# Tuning a nanobody against an IclR-type helix-turn-helix protein

The starting design is a nanobody that sits against a loop and the neighboring strands of its target, an HTH IclR-type domain-containing protein from a Thermoprotei archaeon.

Target sequence: MRHEVTYFEKIFGNRVSVKVLQLLVEKKGRFFSVREIARRLKVSESSVARVLNTLTMQGIVECVAVSSAKARKVYRLRDGPLAKKLRELHEALQTHFERLESSGDL

Starting nanobody: EVQLVESGGGLVQPGGSLRLSCAASGGISSYDQMGWFRQAPGKEREFVAAILPEDDITAYADSVKGRFTISADNSKNTAYLQMNSLKPEDTAVYYCAKIDEDGDDDWGQGTLVTVSS

Structure prediction before any mutation:
């Protein structure tokens, strides 16, 4: 599946932070390394790491250490009320834009 | 529907070992992440260990690193948690989780591990 402009990007802008957040929200509780996120989003690992560090400090993302030399940390959307709201927003935006596409208004 | 069934819990003395199993009736795909979580009485559920097949990584909480080993045998649709050098602090209900490529999770009902002299 090709990567397309996400619904969060349509509303909040085309920035690495928005791309990372949308991916984590879309993939719910799945774990990712910095490398895997960078690969999927086609952005630098350093940019992804900075965003993930910020989101972790803000309590939006959780981070766990790994025992492997391939990666030092893996990340996922922190489960809880905020994650639920973000997923609801994602679904609402998806529904909204799919309706506009069906009607030809976009 | 996918069903996860944990087994292998029980009572063990400090310093002992247990091996937990998690049988996934719907199978384990090559992209599925398998994980173990635990919940002690009066505490929130916490991460223990996970397998991330896309990165070929295993991940562990700091409190269990070096003592616990997660593995999976996808041909048997089973994930394992080998728990060595057990401490009273490891006492909890242990849950297995399977997280598919879309991020949908399935959880088992849990198996109780009690570490007590």
């Amino acid at each position: 599946m090709r990567h397309e402009v996400t619904y969060f990007e349509k509303i909040f802008g085309n920035r690495v932070s928005v791309k990372v957040l949308q991916l984590l929200v879309e993939k719910k509780g799945r774990f990712f390394s910095v490398r895997e996120i960078a690969r999927r989003l086609k952005v630098s690992e350093s940019s992804v790491a900075r965003v993930l560090n910020t989101l972790t400090m803000q309590g939006i993302v959780e981070c766990v250490a790994v025992s492997s030399a391939k990666a030092r940390k893996v990340y996922r959307l922190r489960d809880g009320p905020l994650a639920k709201k973000l997923r609801e927003l994602h679904e609402a935006l998806q529904t909204h834009f799919e309706r506009l596409e069906s009607s030809g208004d976009l | 529907e996918v069903q996860l069934v944990e087994s292998g819990g029980g009572l063990v003395q400090p310093g002992g070992s247990l091996r937990l199993s998690c049988a996934a009736s719907g199978g384990i795909s090559s992209y599925d992440q398998m994980g173990w979580f635990r919940q002690a009485p009066g505490k929130e559920r916490e991460f223990v260990a996970a397998i991330l097949p896309e990165d070929d990584i295993t991940a562990y909480a700091d409190s269990v690193k070096g003592r616990f080993t997660i593995s999976a045998d996808n041909s048997k649709n089973t994930a394992y948690l080998q728990m060595n050098s057990l401490k009273p602090e490891d006492t909890a209900v242990y849950y297995c989780a399977k997280i598919d490529e879309d991020g949908d999770d399935d959880w088992g009902q849990g198996t109780l591990v009690t570490v007590s002299s």

All structures and outcomes here are model predictions, not laboratory findings. Residues are numbered sequentially along each chain, without an antibody scheme.

The nanobody's Q33, F37, F47, A50, L52 and I99 surround target F31, while its backbone hydrogen-bonds to target R30. Acidic side chains meet the basic surface nearby: binder E54 pairs with target R30 and R40, and binder D102 and D104 with target K27 and K28, respectively.

Each trial alters the best design so far, called the parent sequence.

## Trial 1: P53->S/E54->D

In CDR2, P53 makes no lasting contact, while E54 forms salt bridges with target R30 and R40. The variant ranks worse. S53 only grazes target R30, the bridges vanish, and binder D55 loses its hydrogen bond to target S33. Aspartate may be too short, though losing proline could also matter.

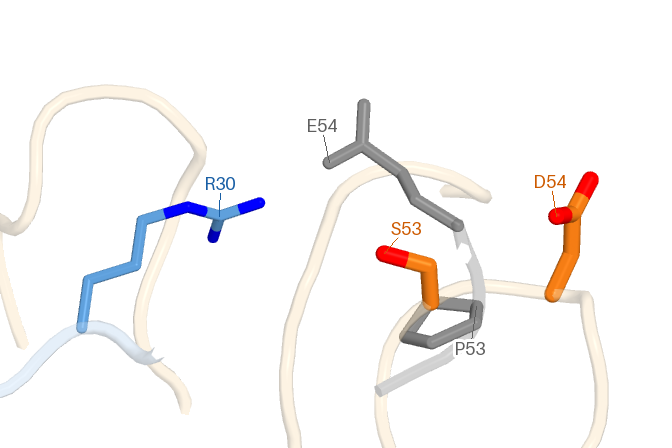
P53->S/E54->D near target R30, the old binder overlaid on the new pose, with old side chains gray, new ones orange and target residues blue. Only one of the repeated predictions is pictured each time, with dashes for its possible hydrogen bonds; the text goes by what most predictions agree on, which may be fewer bonds.

## Trial 2: D102->T

Threonine replaces the CDR3 aspartate that pairs with target K27. This is predicted to diminish binding sharply. The nanobody can no longer be placed reliably, suggesting that the negative charge helps position this loop.

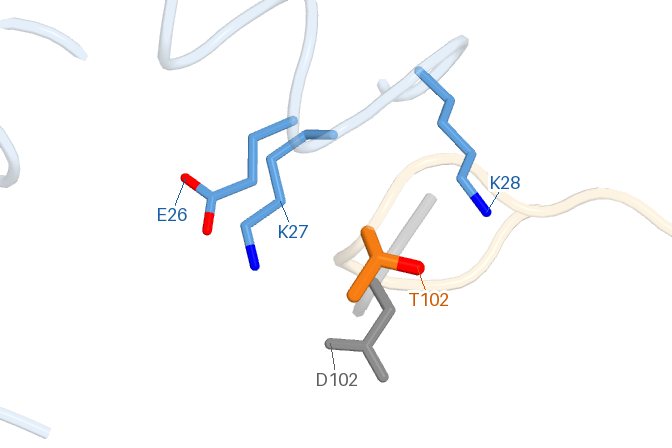
D102->T overlaid on the earlier pose, with target E26, K27 and K28.

## Trial 3: Q33->A

Q33, in CDR1, lies against target R30 and F31 and hydrogen-bonds to the latter's backbone. With alanine, the predicted effect is strongly negative. No dependable pose emerges, plausibly because a methyl group supplies neither the reach nor the bond.

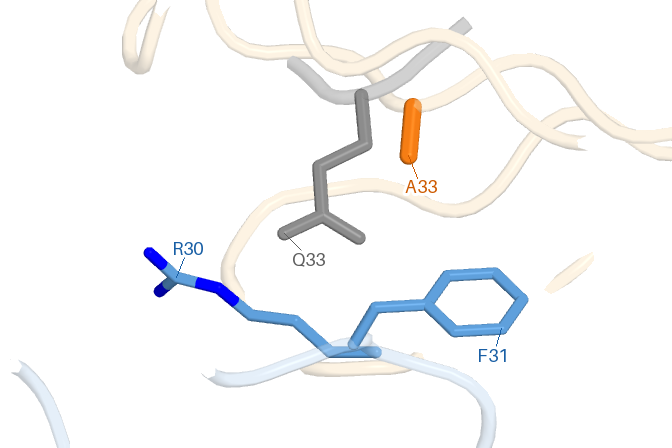
Q33->A beside target R30 and F31.

## Trial 4: Y31->T

CDR1's Y31 uses its backbone to hydrogen-bond to target R30. Threonine ranks better and enters the parent sequence. The same bond persists, so the contacts leave the gain unexplained.

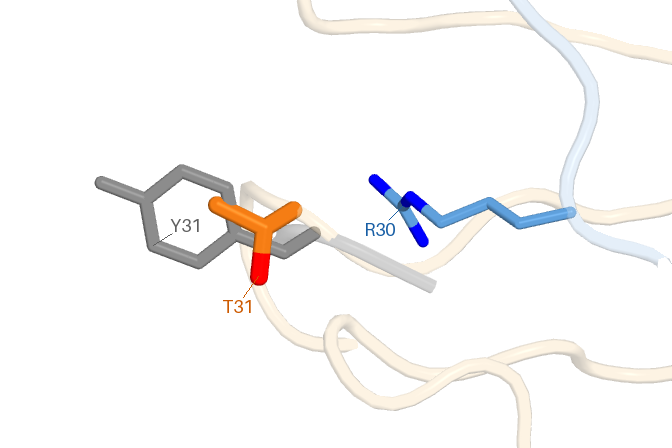
Y31->T beside target R30.

## Trial 5: Q33->S

A small polar side chain replaces the glutamine lying against target R30 and F31. The variant is expected to be a much weaker binder. Its placement is uncertain; serine can form hydrogen bonds, but probably cannot reach the target backbone.

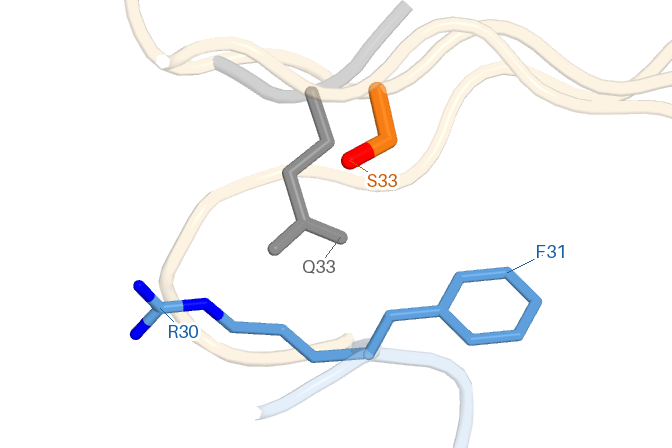
Q33->S with target R30 and F31.

## Trial 6: A50->I/D55->E/D100->R

In CDR2, A50 touches target F31, and D55 hydrogen-bonds to target S33 near the like-charged E36. In CDR3, D100's backbone bonds to target R30. Together the changes are predicted to boost binding, and all are kept.

Those contacts survive, and E55 now also rests against target E36. Binder I57 gains contact with target V74 and binder I99 with target G29, although binder D102 loses its salt bridge. Isoleucine may fill the space beside target F31 better, but no single change can take the credit.

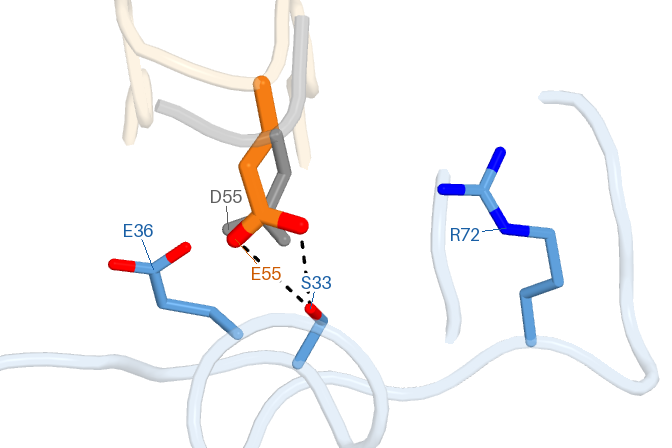
D55->E with target S33, E36 and R72.

## Trial 7: Q33->E

Glutamate keeps the shape of the glutamine that bonds to target F31's backbone, while adding a charge. It ranks far worse, and no reliable pose is found. Length alone seems insufficient: glutamine's amide can donate a hydrogen bond, which a charged carboxylate cannot.

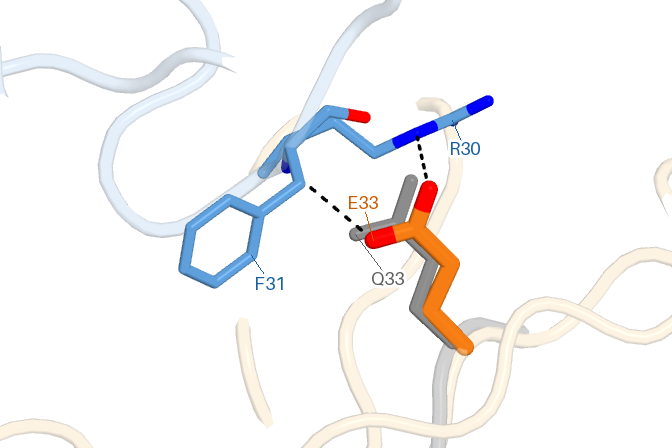
Q33->E next to target R30 and F31.

## Trial 8: L52->W/G103->W

CDR2's L52 nestles against target F31 and V74, while CDR3's G103 skims target K27 through R30. The predicted effect of the tryptophans is strongly negative.

The nanobody shifts, with W52 meeting target R30 and E36 and W103 finding no consistent partner. Binder E54 and E55 lose their respective links to target R30 and S33. Excess bulk at either site is a likely cause.

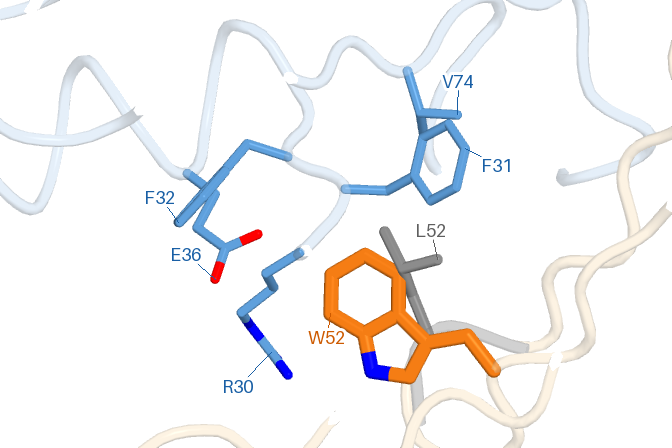
L52->W among target R30, F31, F32, E36 and V74.

## Trial 9: R100->W

Binder R100 hydrogen-bonds to target R30 through its backbone. Tryptophan is predicted to diminish binding. That bond remains, but binder L52 leaves target V74, and salt bridges break from binder E54 to target R30 and binder E101 to target K27. The large ring may disturb the surrounding loops.

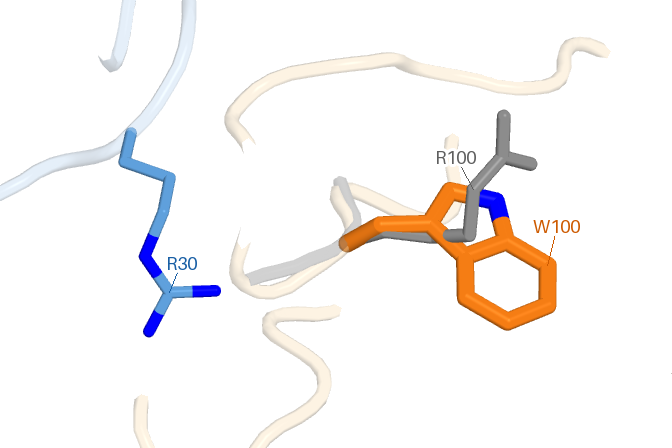
R100->W beside target R30.

## Trial 10: E101->P

In the parent sequence, CDR3's E101 forms salt bridges with target K27, R30 and R40, and its backbone also bonds to that lysine. The proline variant ranks worse. P101 merely brushes target K27 and R30, and binder L52 loses target V74. Proline removes both the charge and the backbone NH, and either could matter.

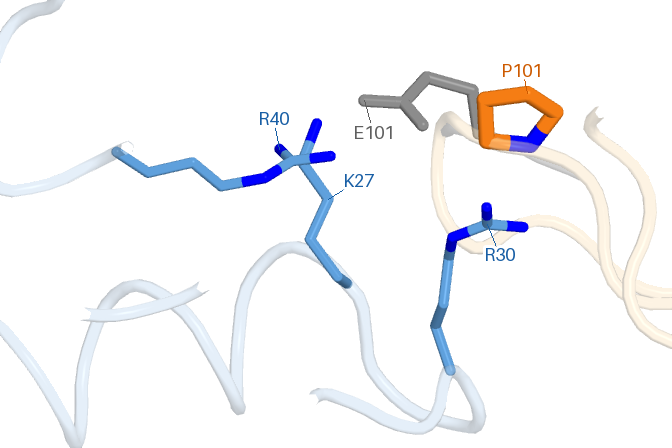
E101->P with target K27, R30 and R40.

## Trial 11: A59->L

A59, in CDR2, rests against V64 on a target strand. With leucine, the nanobody is expected to be a far weaker binder.

L59 meets target V66 and V74 instead. Binder I99 gains target F31, but binder F47 loses it, and binder I57 and T58 lose, respectively, contact with target V74 and backbone pairing with target S67. The larger side chain probably pries a close-fitting patch apart.

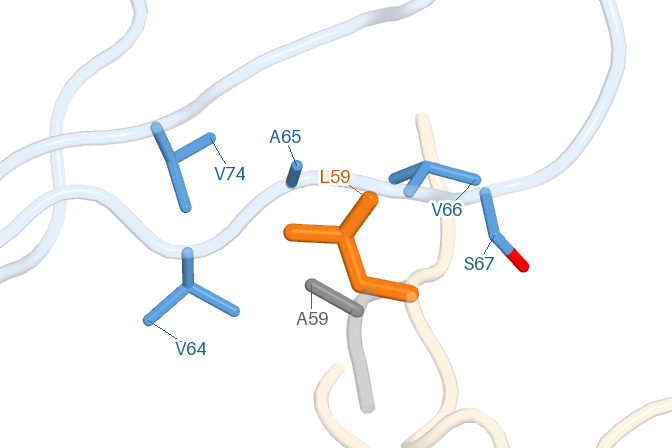
A59->L among target V64, A65, V66, S67 and V74.

## Trial 12: I50->Y/E55->N/G103->D

Binder I50 touches target F31, binder E55 engages target S33 and E36, and binder G103 lightly meets the target's K27 to R30 stretch. The combination ranks far worse and yields no trustworthy pose. Tyrosine might crowd the interface, or CDR3 might need glycine's flexibility, but the effects cannot be separated.

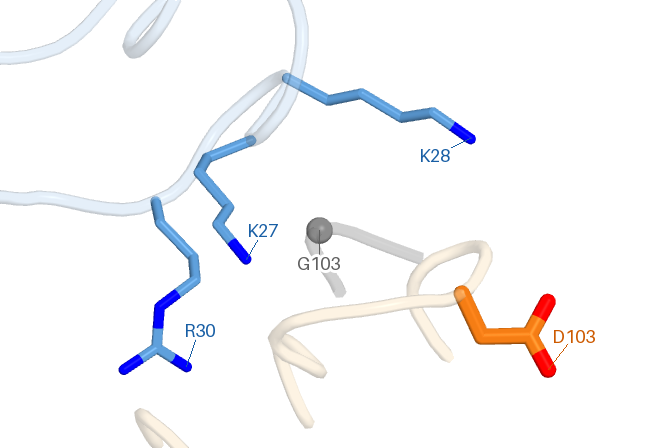
G103->D overlaid on the earlier pose, with target K27, K28 and R30.

## Trial 13: T58->V

CDR2's T58 hydrogen-bonds to target S67 through both backbone and side chain. The predicted effect of valine is about neutral, so the parent sequence stays. Only the side-chain bond disappears, suggesting that the hydroxyl contributes little.

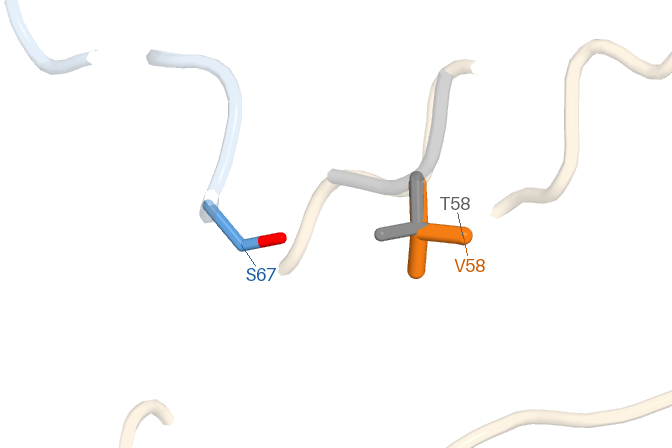
T58->V beside target S67.

## Trial 14: T31->Y/I50->A/E55->D

These changes restore starting residues at positions touching target R30, F31 and S33, respectively. They are predicted to diminish binding greatly.

Y31 and A50 keep their partners, but D55 disengages, binder I57 loses target V74, and binder Y60 loses target S67. The earlier gains therefore seem unlikely to rest on binder R100 alone, which is still present.

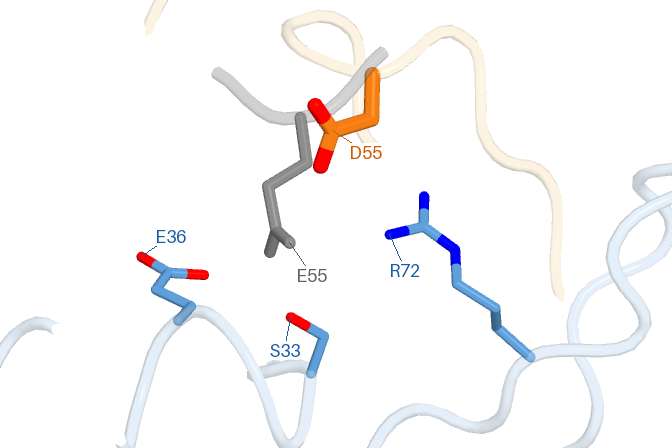
E55->D with target S33, E36 and R72.

## Trial 15: D32->S

D32, in CDR1, makes only glancing contact with target R30. Serine ranks worse. Its contact is just as faint, offering no clear explanation, though longer-range attraction to the basic patch may be lost.

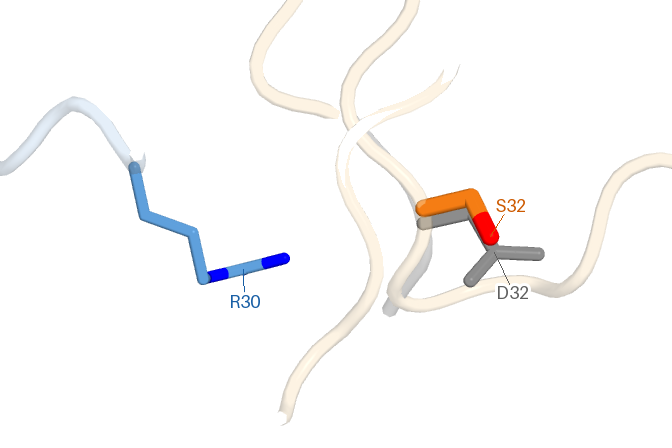
D32->S near target R30.

## Trial 16: R100->Y/E101->Q

Binder R100's backbone bonds to target R30, while binder E101 pairs with target K27, R30 and R40. This variant is expected to be a much weaker binder.

Y100 keeps the backbone bond, but Q101 simply leans on target R30. Binder D102 regains target K27, while binder L52 loses target V74 and binder E54 its bridge to target R30. Both the missing charge and the aromatic ring may contribute, echoing trials 9 and 10.

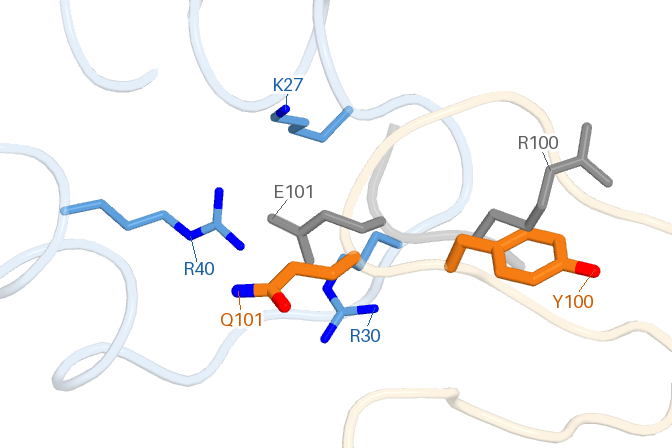
R100->Y/E101->Q with target K27, R30 and R40.

## Trial 17: T58->N/I99->M

Binder T58 bonds to target S67; CDR3's I99 lies against target G29 and R30, with a backbone bond to the latter. The predicted effect is positive, and both changes are kept.

M99 preserves isoleucine's contacts, while N58 gives up target S67 and just grazes V66. Binder Y60 also leaves target S67. Elsewhere, binder R45 and D102 form salt bridges with target D79 and K27, respectively, and binder K65 bonds to target A65's backbone. These additions may outweigh the losses, though neither change is tested alone.

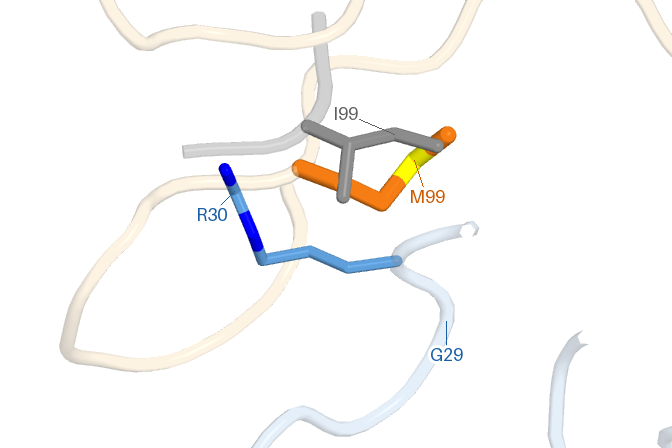
I99->M beside target G29 and R30.

## The resulting design

The best design carries Y31->T/A50->I/D55->E/T58->N/I99->M/D100->R. It ranks far better than the start, and its interface is confidently predicted.

Final sequence: EVQLVESGGGLVQPGGSLRLSCAASGGISSTDQMGWFRQAPGKEREFVAIILPEEDINAYADSVKGRFTISADNSKNTAYLQMNSLKPEDTAVYYCAKMREDGDDDWGQGTLVTVSS

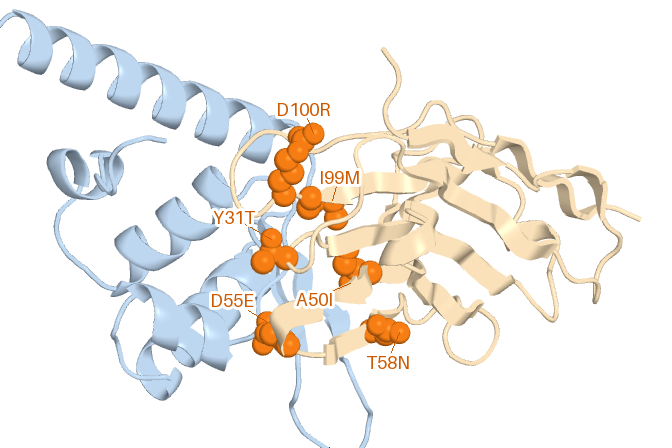
The whole final complex, target pale blue and binder pale orange, with side chains that differ from the start as orange spheres.

## What this target wants from a binder

The predictions favor a binder built around target R30 and F31. Glutamine at binder position 33 appears central, since alanine, serine and glutamate each rank far worse. Hydrophobic binder residues F47, I50, L52 and I57 cover target F31 and the nearby strand valines, with a small alanine preferred at binder position 59.

For the target's basic K27, R30 and R40, the predictions favor acids: binder E101 and D102, and probably E54 and D32. Binder E55 reaches target S33. Binder positions 31, 99 and 100 hold target R30 through their backbones, yet side chains can still matter there; the best design uses threonine, methionine and arginine. Binder position 58 appears more forgiving.

The predictions argue against removing those acids, placing leucine at binder position 59, or putting aromatics at 100. Large rings at binder positions 50, 52 and 103 are also suspect, although they are tested only alongside other changes.